# Antibody substitutions against dephospho-CoA kinase

The target was dephospho-CoA kinase from Candidatus Marinimicrobia.

Target sequence: MPNYFFYMFKLGVTGSIGAGKSAASQRLVERGALVSNSDDVAKSILFSDRSILEQLLHYFGSKILDTATGKLDSKNLAAAAFQNPSHQAFLNQLLHPKVREATRQRMLLAMNEGVKLFVVDAPLIFETGLNAELDAVLVVTAPKEIRQQRVFDRSGISPEDFIARDNLQWPEVQKVAAADYVVVNDGTKENLYRRIDAIFDQLPI

Starting antibody Fv, numbered sequentially along each chain: VH: QVQLVQSGAEVKKPGASVKVSCKASGYTFMDADIHWVRQAPGQGLEWMGRIKLRVNIIKYAPRLQDRVTMTRDTSTSTVYMELSSLRSEDTAVYYCASQDEDNIYWGQGTTVTVSS VL: DVVMTQSPLSLPVTLGQPASISCKSSQSLEYLDGKSQLNWFQQRPGQSPRRLIYQGSNRAPGVPDRFSGSGSGTDFTLKISRVEAEDVGVYYCLQSLSSKLLFGQGTRLEIK

Folding the sequences together gives this model.
């Protein structure tokens, strides 16, 4: 068969911690997109894949478990992974192939159902090379001070923990350089939605 | 094999426009991104922009975005770059470059001379 | 700003002697698995660029083994073990991101 136009457009939505990628993705849902949240996919894998849990226990030890239930605790896992870059790399390398395959299967199902816009909402699209499987990537940005305040208000994460998490991602300027679309989320939700709608109207769907 | 054949040399006056074509041969045309890169005499390479052929999504260099337009014609496997409001500083060799996952292929270059 | 910086910008070399060119990126553009998206290109006088090295250290097909690439993260080096007359030209480091190409300034190699 000769080259065909895409029947389903595959858009990545990403951004630095606290930039508001979830709000952007939610607006795209309201415009008719099917969204796959990669953090939710990762959690599903951690919950259901015994081999992955066993590898995590071998690497990090039982401190990643909830002492009361004996089950994996996502806060304890995050704390262990954030101790240094090698621990974070192990976790990402273990999960990345599984999340990527699960996301690919969700895309195939969506194509079979006639979905026109599929969104992958993920924090590490460029860092993992996932952008190569997508048609375009939208980066949601905001000034670092605004992102830090949003994260503190939402989750109580200290300035030190915010900086540590932010430093494990590509700098925002690097993400912007790689992006097909950029949205600044430094104001109201209504302003974000207007900017998202402008991009949506440009998509070849 | 991907080959990129560009249109011939052009001589233009300041204020005019130039449109350079880049014809690809090879059945993977739509899977590639096409970049435009220019090189002024004795200078380095300057990225001008990129078109994703499969989805017709275009990104321009900020310095040039007000003057450059990129288009495609899928029926002829051809990409065009048009630069308007030409200045003498736009005198350069203009290259198209095809990028797929593993490779970058370059056209032969098109010399554009802008002189009064 | 993601910036690629080469040194030296001018490199006169005696035939048969080694040459070394440095490329530094203001930010690492590597994937989490450590693979580099760094390329080295050679442009001979009057010609289009030709790829020499990809992924930081892999020689492109047909490139002589006197060319080697090394480095990771933000710091990369192209080496020519024995410079030949045909090596005259300008050498560029280049990183490819999904949406654009990032070039170094070029290093002009000349025979003394």
């Amino acid at each position: 068969m000769p080259n065909y136009f895409f029947y389903m457009f595959k858009l990545g939505v990403t951004g630095s911690i606290g930039a508001g990628k979830s709000a952007a993705s939610q607006r795209l849902v309201e415009r008719g997109a099917l969204v796959s949240n990669s953090d939710d996919v990762a959690k599903s894998i951690l919950f259901s894949d015994r081999s992955i849990l066993e590898q995590l226990l071998h690497y990090f030890g039982s401190k990643i478990l909830d002492t009361a239930t004996g089950k994996l605790d996502s806060k304890n896992l995050a704390a262990a992974a954030f101790q240094n870059p090698s621990h974070q790399a192990f976790l990402n390398q273990l999960l990345h192939p599984k999340v990527r395959e699960a996301t690919r299967q969700r895309m195939l199902l969506a194509m079979n159902e006639g979905v026109k816009l599929f969104v992958v909402d993920a924090p590490l699209i460029f860092e993992t090379g996932l952008n190569a499987e997508l048609d375009a990537v939208l980066v949601v940005t905001a000034p670092k001070e605004i992102r830090q305040q949003r994260v503190f208000d939402r989750s109580g994460i200290s300035p030190e923990d915010f900086i540590a998490r932010d430093n494990l991602q590509w700098p925002e300027v690097q993400k912007v350089a790689a992006a097909d679309y950029v949205v600044v989320n430094d104001g109201t939700k209504e302003n974000l939605y207007r900017r998202i709608d402008a991009i949506f109207d440009q998509l070849p769907i | 094999q991907v080959q990129l054949v560009q249109s011939g040399a052009e001589v233009k006056k300041p204020g005019a426009s130039v449109k350079v074509s880049c014809k690809a041969s090879g059945y993977t045309f739509m899977d590639a991104d096409i970049h435009w890169v220019r090189q002024a005499p004795g200078q380095g390479l300057e990225w001008m922009g990129r078109i994703k052929l499969r989805v017709n999504i275009i990104k321009y260099a900020p310095r040039l975005q007000d003057r450059v337009t990129m288009t495609r014609d899928t029926s002829t496997s051809t990409v065009y770059m048009e630069l308007s409001s030409l200045r003498s500083e736009d005198t350069a060799v203009y290259y198209c470059a095809s990028q797929d996952e593993d490779n970058i292929y370059w056209g032969q270059g098109t010399t554009v001379t802008v002189s009064s | 700003d993601v910036v690629m910086t080469q040194s030296p910008l001018s490199l006169p070399v005696t035939l048969g002697q080694p040459a070394s060119i440095s490329c530094k990126s203001s930010q690492s553009l590597e994937y989490l698995d450590g693979k580099s998206q760094l390329n080295w290109f050679q442009q001979r006088p009057g010609q289009s660029p030709r790829r020499l090295i990809y992924q930081g250290s892999n020689r492109a097909p047909g490139v002589p083994d006197r060319f080697s690439g090394s480095g990771s993260g933000t710091d990369f080096t192209l080496k020519i073990s024995r410079v030949e007359a045909e090596d005259v030209g300008v050498y560029y480091c280049l990183q490819s991101l999904s949406s654009k190409l990032l070039f170094g300034q070029g290093t002009r190699l000349e025979i003394k």

All structures, and the effect of every substitution on binding, were computed rather than measured.

## 1. Heavy-chain K52N + heavy-chain I57L + light-chain L97Q

K52N + I57L + L97Q was predicted to weaken binding greatly. In the parent sequence, heavy-chain K52 formed a salt bridge with target D180 and a hydrogen bond to the D135 backbone. Heavy-chain I57 lay against target F9 and Y181, and light-chain L97 against W170. The candidate could not be placed reliably on the target, and no single substitution could be blamed.

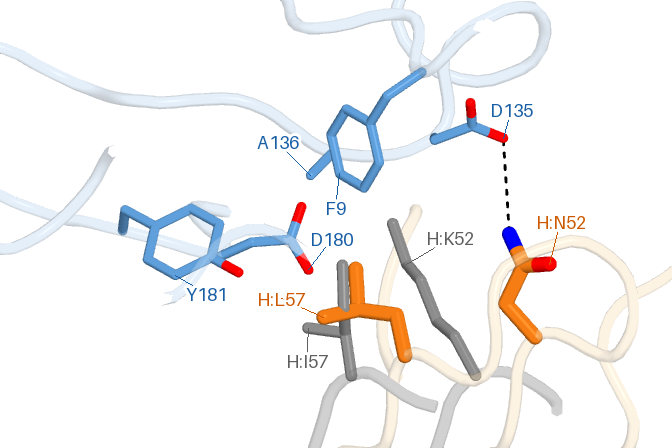
Heavy-chain I57L and K52N near target F9, D135 and D180, with old side chains gray, new ones orange and target residues blue. Only one of the repeated predictions is pictured each time, with dashes for its possible hydrogen bonds; the text counts only contacts that most of the models share.

## 2. Heavy-chain F29H + heavy-chain R50K + light-chain Y31E

F29H + R50K + Y31E was computed to be highly unfavorable. Heavy-chain F29 had made no consistent contact, but heavy-chain R50 had paired with target D180, and light-chain Y31 had rested on G129. Lysine kept the charge of arginine without its broad guanidinium group, while glutamate replaced a ring with an acid. With no dependable model of the complex, their effects could not be separated.

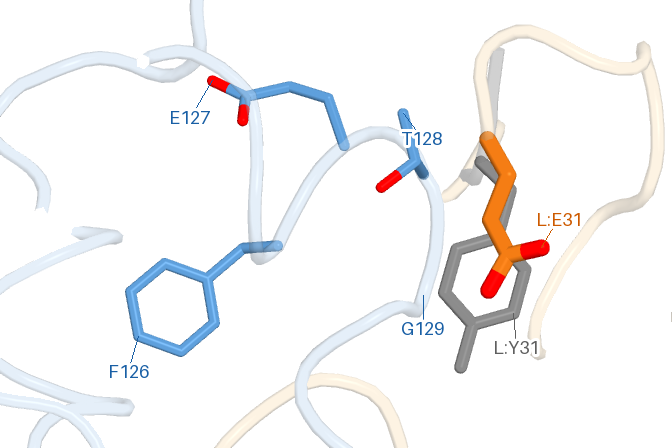
Light-chain Y31E beside target E127, T128 and G129.

## 3. Heavy-chain I57M

I57M left predicted binding essentially unchanged. The flexible methionine in CDR-H2 kept isoleucine's contacts with target F9 and Y181 and also reached A136, suggesting room for another hydrophobic shape. Elsewhere, light-chain Q27 and Y31 gained contacts, while light-chain S28 lost its hydrogen bond and heavy-chain K52 its polar interactions. The parent sequence was retained.

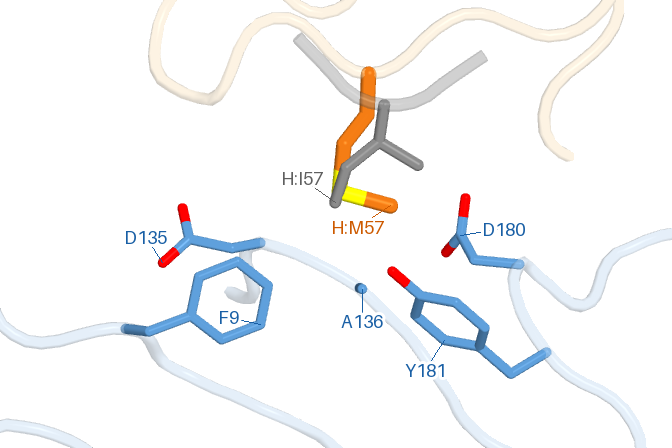
Heavy-chain I57M with target F9, A136 and Y181.

## 4. Heavy-chain K52R

K52R was computed to be about neutral. Arginine preserved the salt bridge with target D180 and the hydrogen bond to the D135 backbone, and also leaned against D135. Either long, basic side chain apparently suited this acidic patch, and lysine stayed.

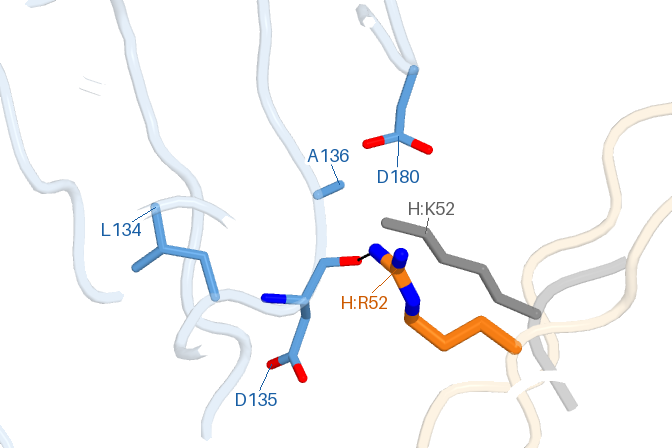
Heavy-chain K52R near target D135 and D180.

## 5. Light-chain Y31E

On its own, Y31E was predicted to weaken binding. The CDR-L1 tyrosine had covered target G129, whereas glutamate only grazed G129 and E127. Light-chain S28 also lost its backbone hydrogen bond with target Q174. Lost surface contact and a negative charge near E127 were both plausible causes.

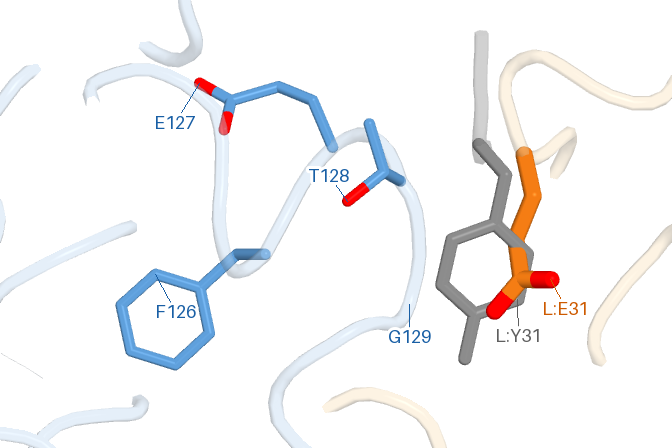
Light-chain Y31E near target E127 and G129.

## 6. Light-chain Y31S

The computed effect of Y31S was strongly unfavorable. No reliable binding arrangement remained to compare with tyrosine's contact at target G129. Because serine is small and uncharged, repulsion alone could not explain both results at this position. More likely, the site needed enough nonpolar bulk to cover the backbone that glycine leaves exposed.

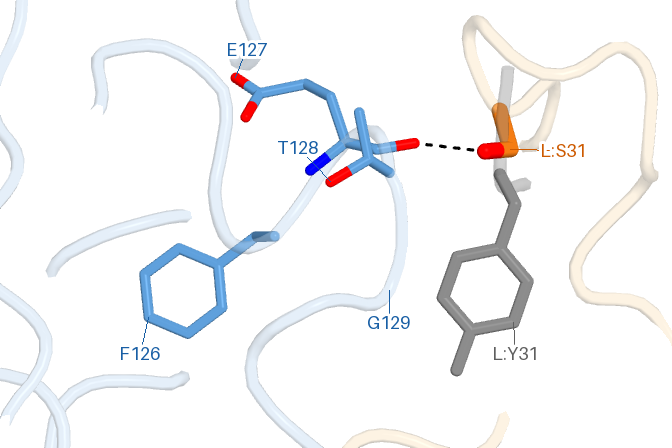
Light-chain Y31S alongside target F126 through G129.

## 7. Heavy-chain Y27N + R50Y + K59F

Y27N + R50Y + K59F sharply weakened predicted binding. Y27 had no persistent target contact, but R50 had paired with target D180, and K59 had donated hydrogen bonds to the backbone of A177 and A179. Neither ring carried a positive charge, and phenylalanine's side chain could not donate a hydrogen bond. Those losses may have mattered, although the candidate's placement was too uncertain to tell.

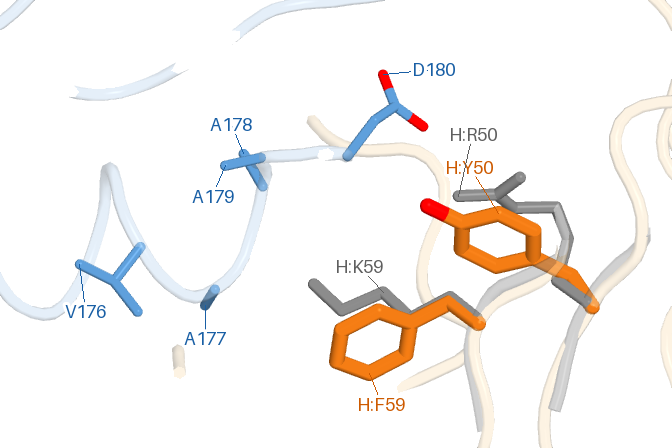
Heavy-chain K59F and R50Y near target A177, A179 and D180, with the candidate overlaid on the parent's pose.

## 8. Light-chain L97E

L97E was predicted to strengthen binding, and the candidate became the parent sequence. This CDR-L3 position gave up leucine's contact with target W170, and glutamate merely brushed N131 and A178.

Elsewhere, heavy-chain R54 gained a hydrogen bond to the target M8 backbone, and light-chain Q27 replaced S28 as the hydrogen-bond partner of Q174. Heavy-chain K52 lost its polar interactions and settled against target D135. Glutamate's own contacts did not explain the gain, which may have come from these wider adjustments.

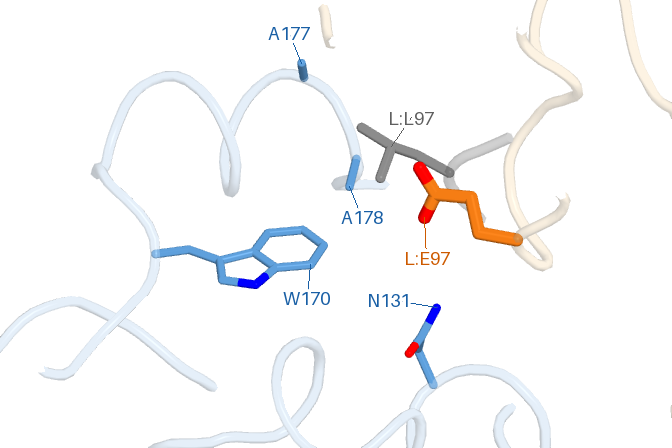
Light-chain L97E among target N131, W170 and A178.

## 9. Heavy-chain K52E + heavy-chain I57R + light-chain S99D

K52E + I57R + S99D was computed to be very unfavorable. In the parent sequence, heavy-chain K52 touched target D135, heavy-chain I57 touched F9, and light-chain S99 lay just within reach of A178. An acid beside D135 and a charge beside F9 were both plausible liabilities, but no trustworthy complex emerged to distinguish them from the effect of S99D.

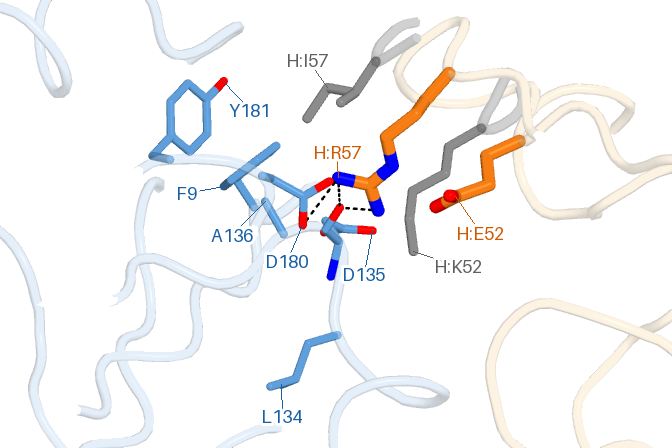
Heavy-chain I57R and K52E near target F9, D135 and D180.

## 10. Light-chain K100R

K100R proved favorable in the computation and was carried forward alongside L97E. Lysine had hardly reached target A177, while arginine made firm contact. Heavy-chain K59 also gained contact with target A178, and light-chain V2 with Q174. Light-chain Q27 lost its hydrogen bond to Q174 but met P171. Since the charge was unchanged, arginine's reach and flat end probably fitted this helical surface better.

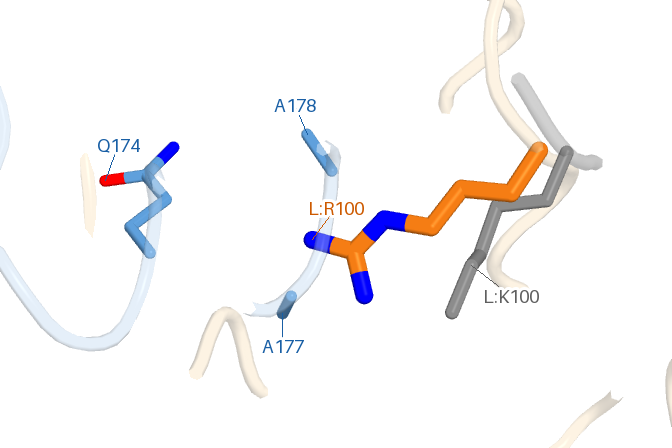
Light-chain K100R beside target Q174, A177 and A178.

## 11. Light-chain R100P

R100P was predicted to weaken binding severely. Arginine had lain against target A177, and with proline the antibody found no convincing position. Proline's short ring probably could not span that distance, and its constrained backbone may have distorted CDR-L3.

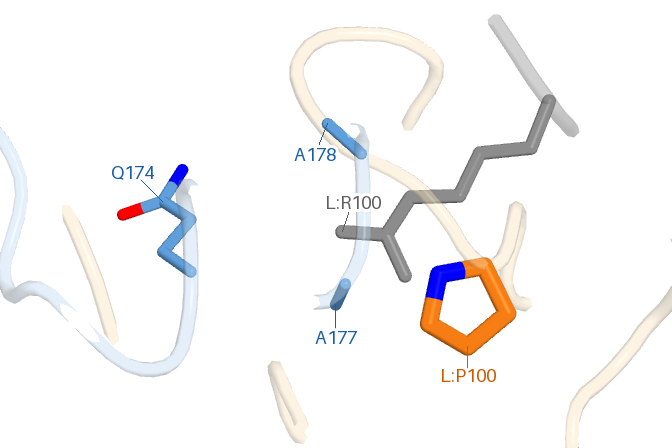
Light-chain R100P near target A177, with the candidate superimposed on the parent's pose.

## 12. Heavy-chain R54K

R54K made little difference to predicted binding and was not adopted. Arginine had touched target Y7 and formed a salt bridge with D135, while sitting near the like charge of K10. Lysine kept only the proximity to K10, so the other interactions seemed to contribute little overall.

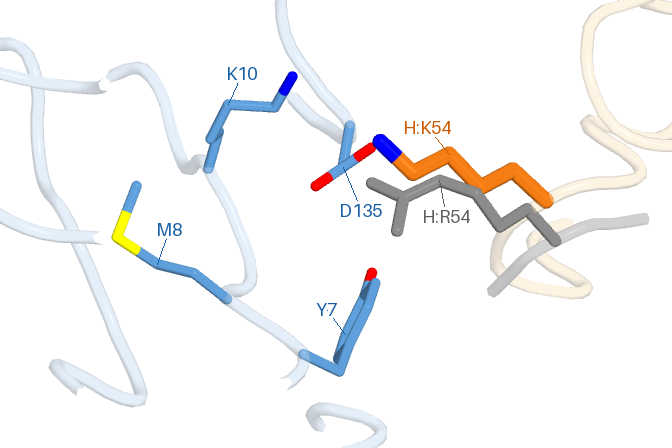
Heavy-chain R54K with target Y7, K10 and D135.

## 13. Heavy-chain R50I + heavy-chain R54T + light-chain E97N

Predicted binding fell steeply with R50I + R54T + E97N. The substitutions removed the charges behind the heavy-chain salt bridges from R50 to target D180 and from R54 to D135. They also replaced light-chain E97, which by then hydrogen-bonded to target N131. The resulting complex was too uncertain to interpret. Every candidate that changed R50 had fared badly, but none had changed it alone.

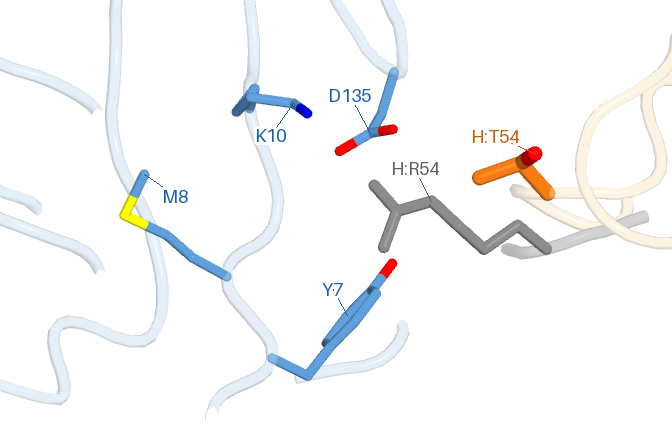
Heavy-chain R54T near target Y7, K10 and D135.

## 14. Heavy-chain I57V + heavy-chain D100S + light-chain Y31L

I57V + D100S + Y31L was predicted to strengthen binding, and this candidate became the parent sequence. Heavy-chain V57 kept isoleucine's contacts with target F9 and D180 but no longer reached P204. Light-chain L31 covered target T128 and G129 as tyrosine had, suggesting that nonpolar bulk sufficed without a ring. Heavy-chain position 100, in CDR-H3, made no lasting contact as either residue.

Heavy-chain R54 lost contact with target Y7, and light-chain E97 lost its hydrogen bond to N131. The contacts did not account for the improvement, and no substitution could be credited individually.

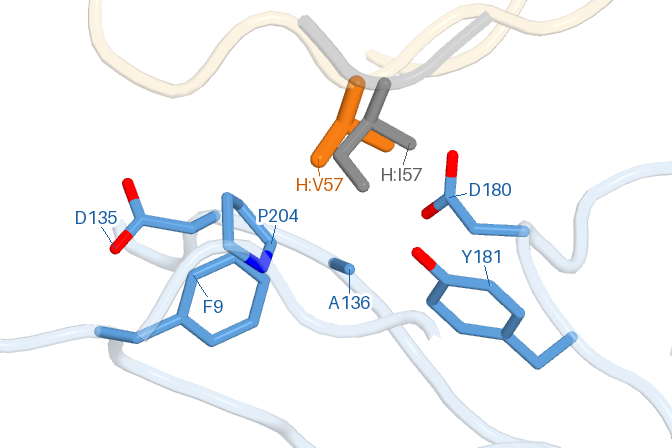
Heavy-chain I57V near target F9, D180 and P204.

## 15. Heavy-chain V57K

V57K was computed to be strongly unfavorable. Valine had contacted target F9 and D180, whereas lysine lay against Y181 and the antibody shifted. Heavy-chain R50 lost its salt bridge with target D180, and heavy-chain K52 left D135 to pair with D180 instead. Together with the isoleucine, methionine and valine results, this suggested that the site beside F9 preferred a hydrophobic residue despite the nearby acid.

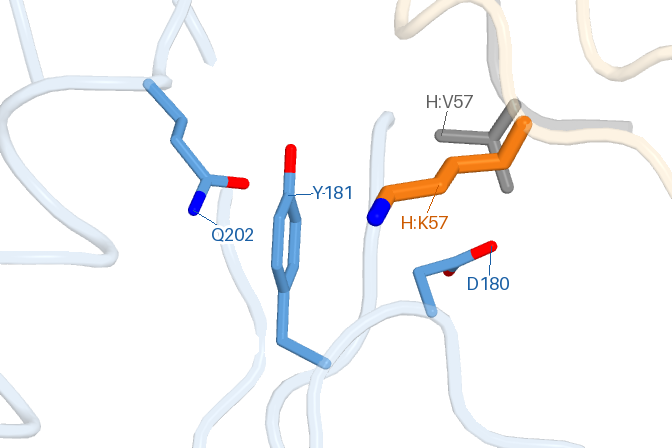
Heavy-chain V57K near target D180 and Y181, with the parent overlaid on the shifted pose.

## What the predictions favored

Candidate 14 was the best overall, carrying heavy-chain I57V + D100S and light-chain Y31L + L97E + K100R. Its interface was modelled with confidence, and its predicted binding was far stronger than that of the starting antibody.

Final sequence: VH: QVQLVQSGAEVKKPGASVKVSCKASGYTFMDADIHWVRQAPGQGLEWMGRIKLRVNVIKYAPRLQDRVTMTRDTSTSTVYMELSSLRSEDTAVYYCASQSEDNIYWGQGTTVTVSS VL: DVVMTQSPLSLPVTLGQPASISCKSSQSLELLDGKSQLNWFQQRPGQSPRRLIYQGSNRAPGVPDRFSGSGSGTDFTLKISRVEAEDVGVYYCLQSESSRLLFGQGTRLEIK

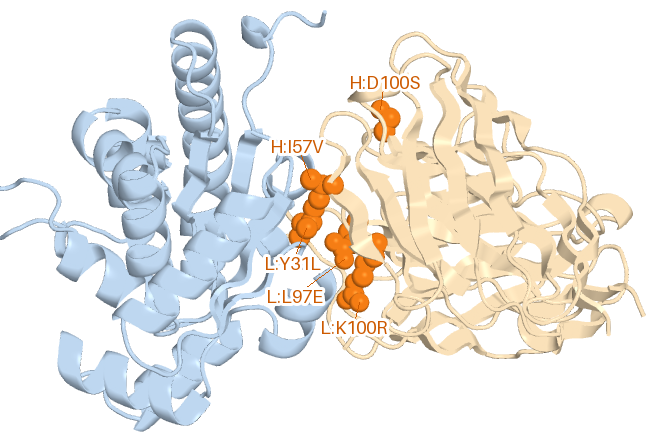
The final complex, with the target pale blue, the antibody pale orange and the substituted side chains as orange spheres.

On the heavy chain, the predictions favored basic residues facing the target's acids and backbone: R50 at D180, lysine or arginine at position 52 beside D135, and K59 at A177 and A179. The evidence for R50 and K59 came only from contacts and combined substitutions. Position 54 accepted either arginine or lysine. Target F9 was best met by hydrophobic side chains, supplied by V55 and V57.

On the light chain, the predictions favored a bulky, largely nonpolar residue at position 31 over target T128 and G129, and arginine at position 100 against A177. Glutamate was preferred to leucine at position 97, although it kept no steady contact in the final model. Never varied alone, L32, S98 and S99 supplied hydrogen bonds to target E127, N131 and A178 respectively, while V2 and Q27 rested against Q174.

The predictions argued against lysine at heavy-chain position 57, serine or glutamate at light-chain position 31, and proline at light-chain position 100. More tentatively, they disfavored stripping positive charge from the heavy-chain residues facing target D135 and D180.